Researcher: Which surface does this nanobody cover on its target, an insect odorant-binding protein?

The target is MSIVDENYESKCDDNGKNKLKICCQHCPSVILSPGAASHQSLEFELPFMRRKAETEDEKVEQIGHYWLVEDMYTFENVSFTKTVDNIKYLACADCEIGPIGYMDISTNKSYVALSRVMYKE

The starting nanobody is EVQLVESGGGLVQPGGSLTLSCAASGFSVTTWYIAWYRQAPGKKRELVAGIQPDGSTRYMDSVKGRFTISRDNAKNSVYLQMNSLRAEDTAVYYCAATHLGEESINTYWGQGTLVTVSS

Co-folded model of the target and the binder:
């Protein structure tokens, strides 16, 4: 259980949406504006973070807290990486480091991992 | 170069009307999602109305029936017709355009136009 997992409530407004801008950890890119996404607890395995064009790493991390983005038009900037089965992995559009989350193709809903982004005023 | 330029904001009394315009360049308004957002002092920015490439529209509940989003393909512009204005509609209104590309999603913002609804 990570400290980020225990502190997710502090990142939410009264409606369970992100209080702050959700930004890339590696560059200044803004991924989502305040209020754009809702917190969701669910378990999903994400590959370790890497640059989009690099050779894939087989190692995965199970992550249990995500920002749900129901409408892909809400994204400020996001890049798609490889599609695997029914999943598109997401990365920062500017620096191309990810996965920061995934999109479920069957529902068009996107999930950005709380622990793979940065929060700015 | 993508640009969005809003105009048409101003001071209007309750019950009045305004038309906001968003002139787009660097892309066609028929190929990207265009939306109006607003932000009142001390509040977060909220979606007001949007128009998808296929022409379908959506509205927040509090403006439905009062506001109409439309586009003029020849002028490459999007409009927000605002009728029956209320004090609660006072805000800076922003035009935003979202490109759903094959490799990325990007949203571009205008600088905003102020609408004040006051006696």

Modeller: It covers a short target helix, M72 to T74, the loop residues F75 and E76, and a strand from N77 to F80. Every structure and outcome here is computed, with none measured.

Researcher: Would you expect L100→N with G101→E, in the binder's CDR3 loop, to help it engage the target?

Modeller: No, they should hinder engagement. L100 rests against target M72 and Y73, while G101 only grazes target F80. Polar replacements plausibly suit that greasy patch poorly, but the mutant has no reliable pose, and neither swap can be blamed alone.

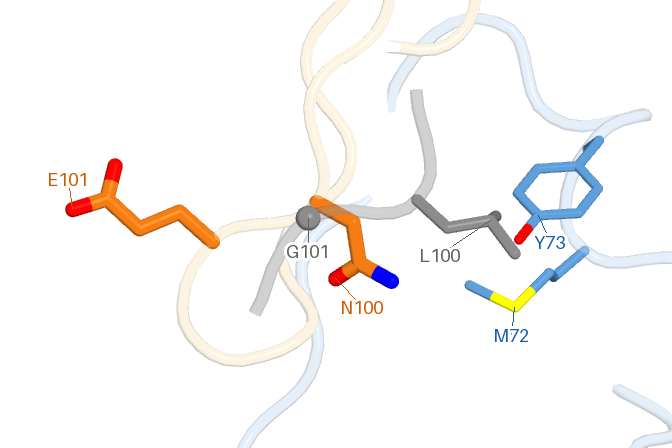
L100→N and G101→E near target M72 and Y73, with old side chains gray, new ones orange and target residues blue. The close-ups each come from a single predicted structure, whose polar contacts are dashed; the discussion ignores those that don't recur across predictions.

Researcher: True or false: with G101→M alone, the binder is predicted to bind less well than the parent sequence, our best so far.

Modeller: True, predicted binding weakens. Glycine has little contact to lose, and the mutant cannot be placed with confidence, so the contacts leave this unexplained.

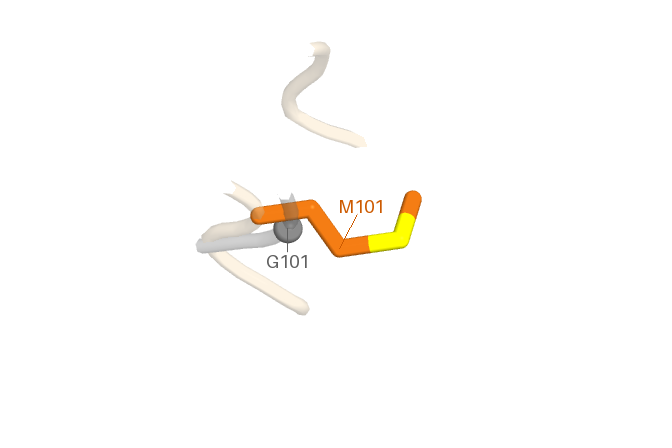
G101→M, with no target residue near enough to draw.

Researcher: Does T107→V, in CDR3, do anything to binding at all?

Modeller: Yes, it weakens modelled binding. T107 lies against target E76 and hydrogen-bonds with the backbone of target F75 and E76. Valine has a similar shape without the hydroxyl, suggesting that group matters, though the mutant's pose is uncertain.

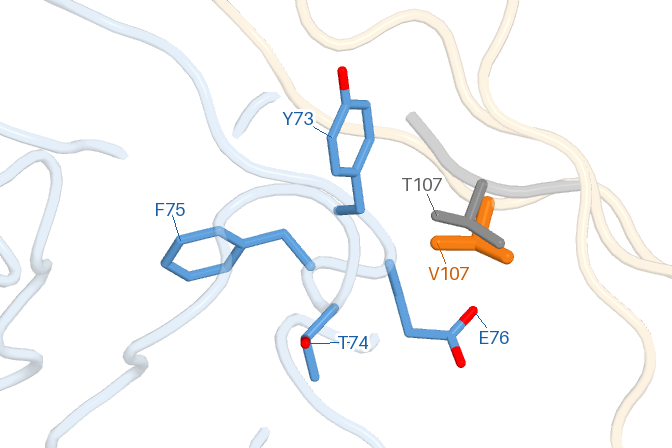
T107→V, overlaid on the parent pose, beside target Y73, T74, F75 and E76.

Researcher: Would you expect E103→F, also in CDR3, to help?

Modeller: No, predicted engagement seems unaffected. A backbone hydrogen bond to target S79 goes, but phenylalanine keeps the backbone pairing with target F80, which probably depends little on the side chain. The parent sequence stays.

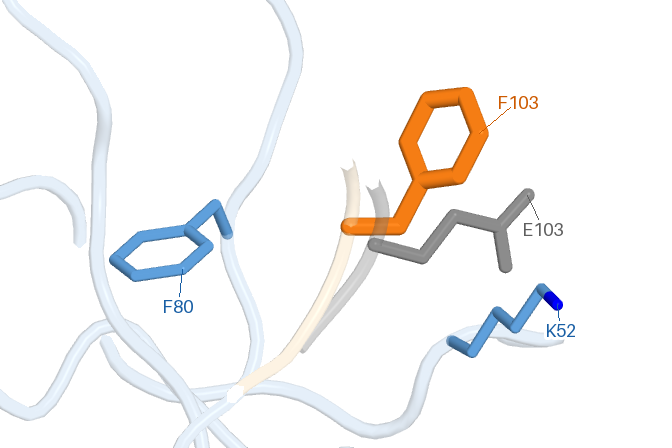
E103→F beside target K52 and F80.

Researcher: True or false: with I105→L and N106→R in CDR3, predicted binding falls below that of the parent sequence.

Modeller: False; it is predicted to bind far better, and this mutant becomes the parent sequence. Leucine keeps isoleucine's backbone pairing with target V78 and its packing on target M72 and F75, while trading target F80 for Y73. Arginine gives up asparagine's hydrogen bond to target N77, instead resting on target A93, bonding to its backbone and forming a salt bridge with target D94. Its reach and charge look well suited, but the swaps share the credit.

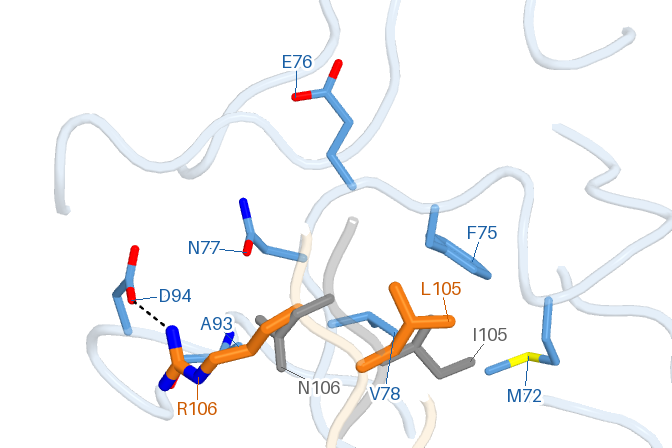
I105→L and N106→R among target M72, F75, N77, V78, A93 and D94.

Researcher: Does R106→L do anything to binding?

Modeller: Yes, it greatly weakens predicted binding. No dependable pose emerges, but leucine cannot supply arginine's salt bridge to target D94 or its side-chain hydrogen bond to target A93, which argues that those polar contacts matter.

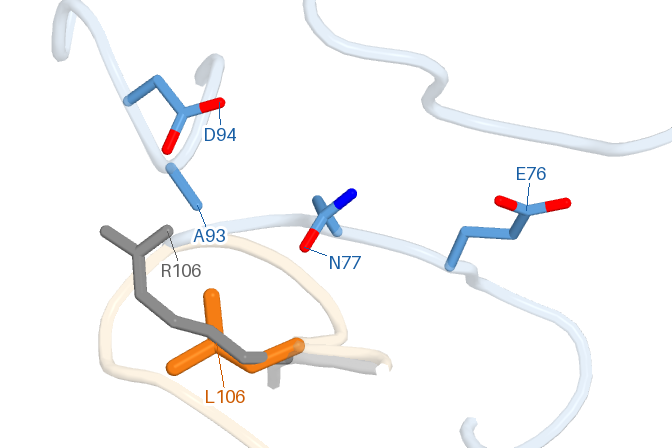
R106→L, overlaid on the parent pose, near target E76, N77, A93 and D94.

Researcher: Would you expect L100→Y to help the binder engage?

Modeller: No, it should hinder engagement. Leucine touches target Y73 and F80; tyrosine touches both and adds target M72. The extra contact brings no benefit, perhaps because a rigid, polar-tipped ring fits this patch less comfortably.

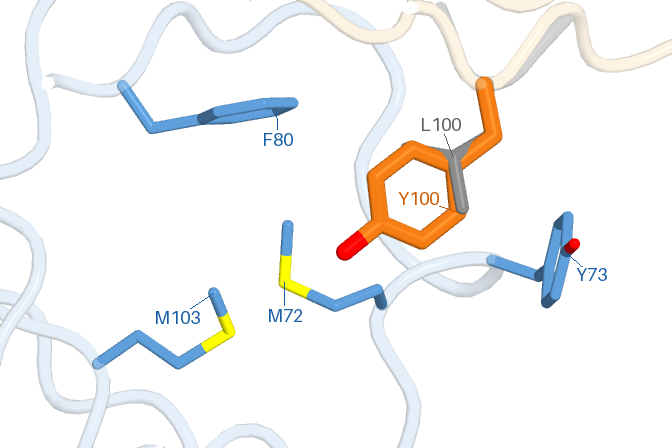
L100→Y among target M72, Y73, F80 and M103.

Researcher: True or false: with E103→L and T107→M, the binder is no longer expected to match the parent sequence.

Modeller: True, it is predicted to bind far less well. In this parent, E103 forms a salt bridge with target K52, and T107 hydrogen-bonds to the backbone of target E76. The swaps remove a charge and a hydroxyl together, and the mutant's own contacts are uncertain.

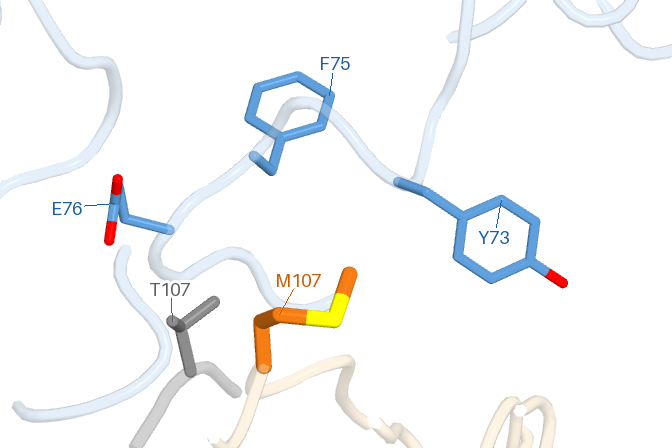
T107→M beside target Y73, F75 and E76.

Researcher: Does E103→L do anything by itself?

Modeller: Yes, it weakens computed binding, though less than the pair does, implicating T107→M as well. Backbone pairing with target F80 survives, but the salt bridge to target K52 goes. The starting design lacks that bridge, which may be why it tolerates E103→F.

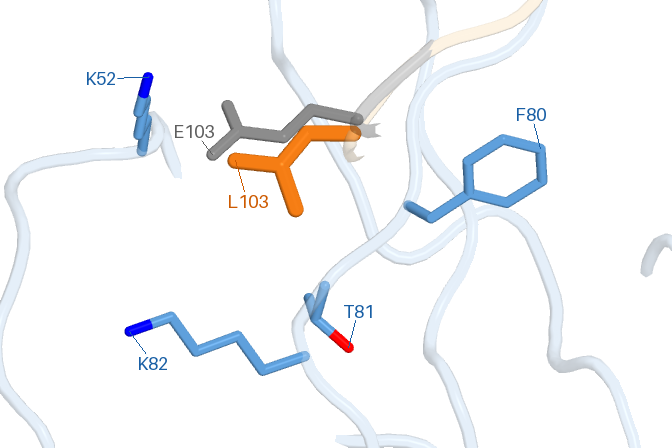
E103→L near target K52, F80, T81 and K82.

Researcher: Would you expect L105→D with R106→L to help?

Modeller: No, they should hinder engagement severely. Aspartate would put a charge where leucine nestles against target M72, Y73 and F75. However, the pose is unresolved and R106→L is very damaging alone, so aspartate's share is unknown.

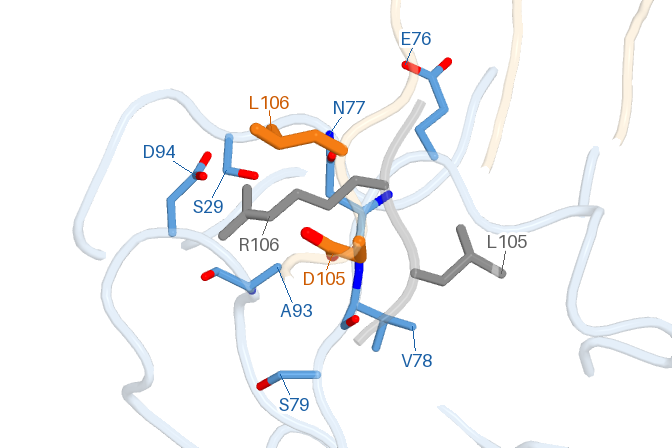
L105→D and R106→L, overlaid on the parent pose, near target E76, N77, V78, A93 and D94.

Researcher: True or false: Q52→Y, in CDR2, leaves predicted binding weaker than the parent's.

Modeller: False; modelled binding improves, and this becomes the parent sequence. Glutamine already leans on target Y73. Tyrosine keeps that contact and adds a hydrogen bond to target D71; its ring may also offer a better packing surface.

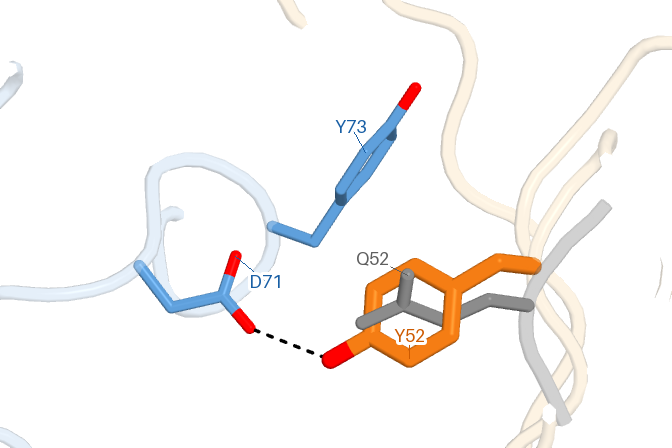
Q52→Y beside target D71 and Y73.

Researcher: Does Y52→W with L100→A change binding at all?

Modeller: Yes, predicted binding weakens. Tryptophan stays against target Y73 but loses the bond to target D71. Alanine also keeps target Y73, yet no longer reaches target M72 or F80. Reduced hydrophobic coverage is a plausible cause, although neither swap is isolated.

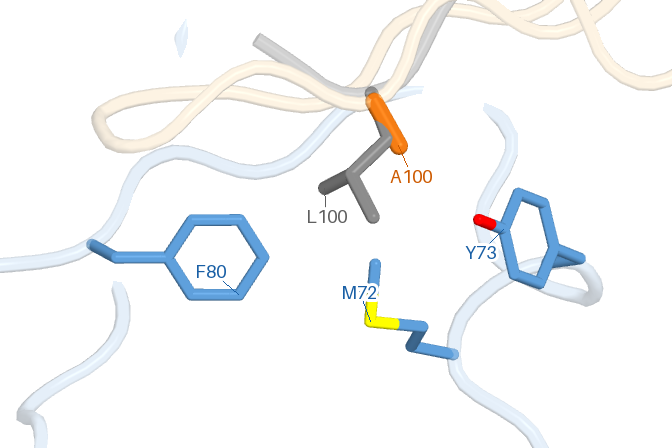
L100→A near target M72, Y73 and F80.

Researcher: Would you expect Y33→G, in CDR1, to help engagement?

Modeller: No, it should hinder it. The binder's tyrosine sits against target Y73, which glycine hardly reaches. Binder P53 picks up contact with that ring, apparently without making up the loss.

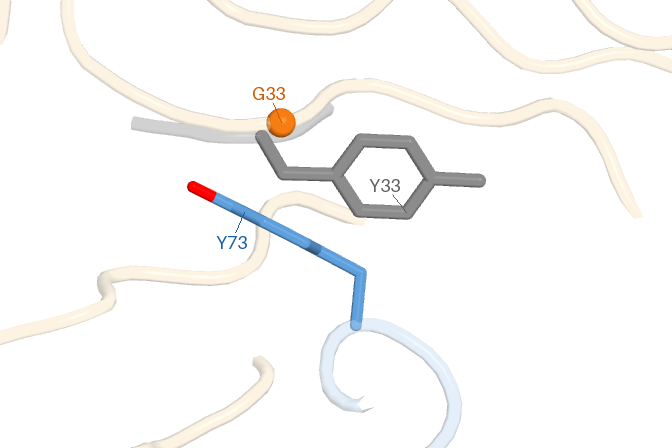
Y33→G beside target Y73.

Researcher: True or false: with G101→W and S104→V in CDR3, predicted binding drops.

Modeller: False; it should bind about as well, and the parent sequence stays. Glycine skims target F80, while tryptophan finds no lasting partner. Serine lies against target S79, while valine only brushes target V78, S79 and A93. The added bulk seems to go largely unused.

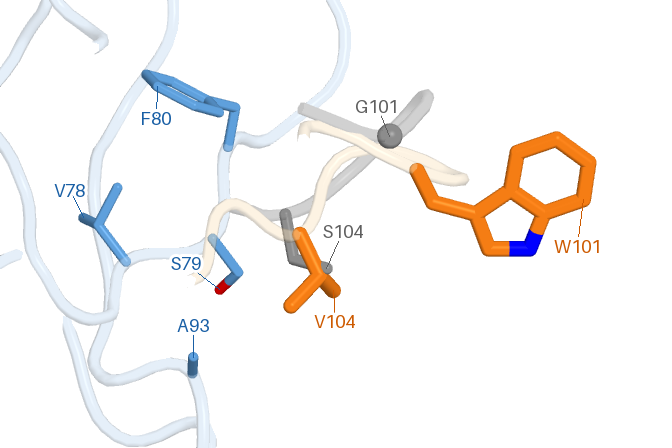
G101→W and S104→V near target V78, S79, F80 and A93.

Researcher: Does Y52→M do anything to binding?

Modeller: Yes, it strengthens predicted binding, and the swap is carried forward. Methionine retains the packing on target Y73 and drops the hydrogen bond to target D71. That bond therefore looks dispensable, and a flexible nonpolar chain may fit the ring better.

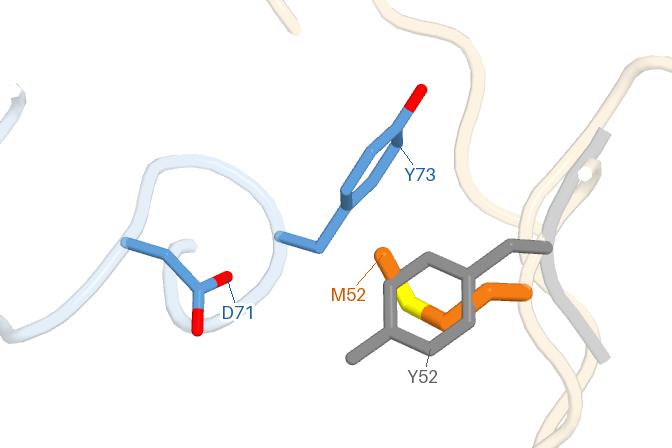
Y52→M beside target D71 and Y73.

Researcher: Would you expect G101→A with T107→S to help?

Modeller: No, they should hinder engagement greatly. Alanine loses glycine's faint touch on target F80. Serine keeps threonine's packing and backbone pairing with target E76, but other hydrogen bonds shift from target E76 and N77 to F75. Binder R106 also loses its hold on target A93. A disturbed CDR3 is possible, though these contacts cannot apportion the blame.

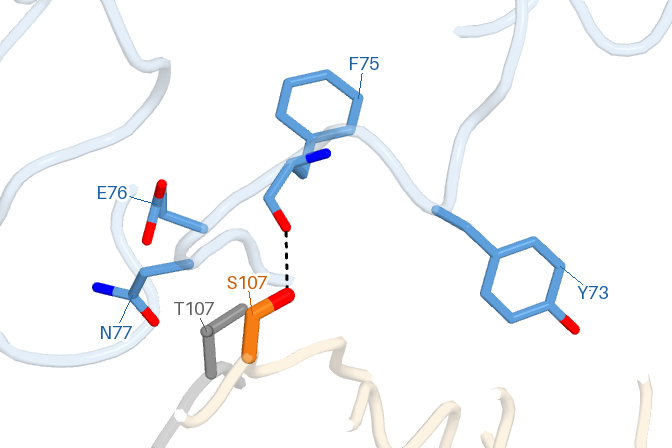
T107→S among target Y73, F75, E76 and N77.

Researcher: Which design ranks highest overall?

Modeller: The one carrying Q52→M, I105→L and N106→R. Its interface is confidently modelled, and it is predicted to bind far better than the start.

Its sequence is EVQLVESGGGLVQPGGSLTLSCAASGFSVTTWYIAWYRQAPGKKRELVAGIMPDGSTRYMDSVKGRFTISRDNAKNSVYLQMNSLRAEDTAVYYCAATHLGEESLRTYWGQGTLVTVSS

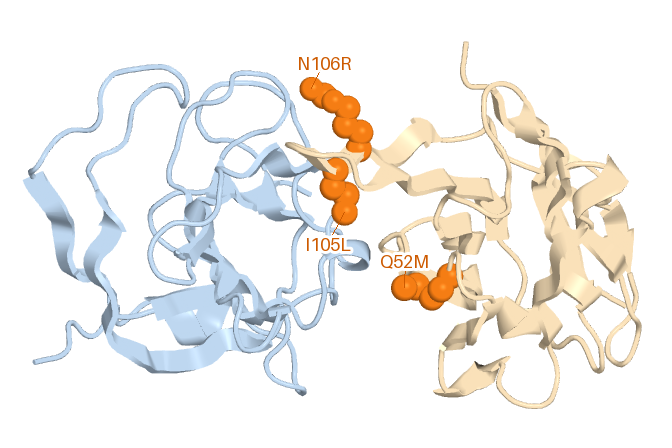
The final complex, with the target pale blue, the binder pale orange and the changed side chains M52, L105 and R106 as orange spheres.

Researcher: What does this target want from a binder?

Modeller: The predictions favor hydrophobic cover around target Y73 and its neighbours: an aromatic ring at binder position 33, flexible methionine at 52, and leucines at 100 and 105. They favor backbone pairing from binder 103, 105 and 107 to target F80, V78 and E76, with arginine at 106 reaching target A93 and D94, and threonine at 107. Binder R45 and R58 add salt bridges to target E76 and D71, though no swap tests them.

They disfavor stripping the ring from 33, enlarging 100 to tyrosine, or making 106 or 107 nonpolar. Glutamate is the safer choice at 103, where it can reach target K52, and no mutant that replaces glycine at 101 shows a predicted gain.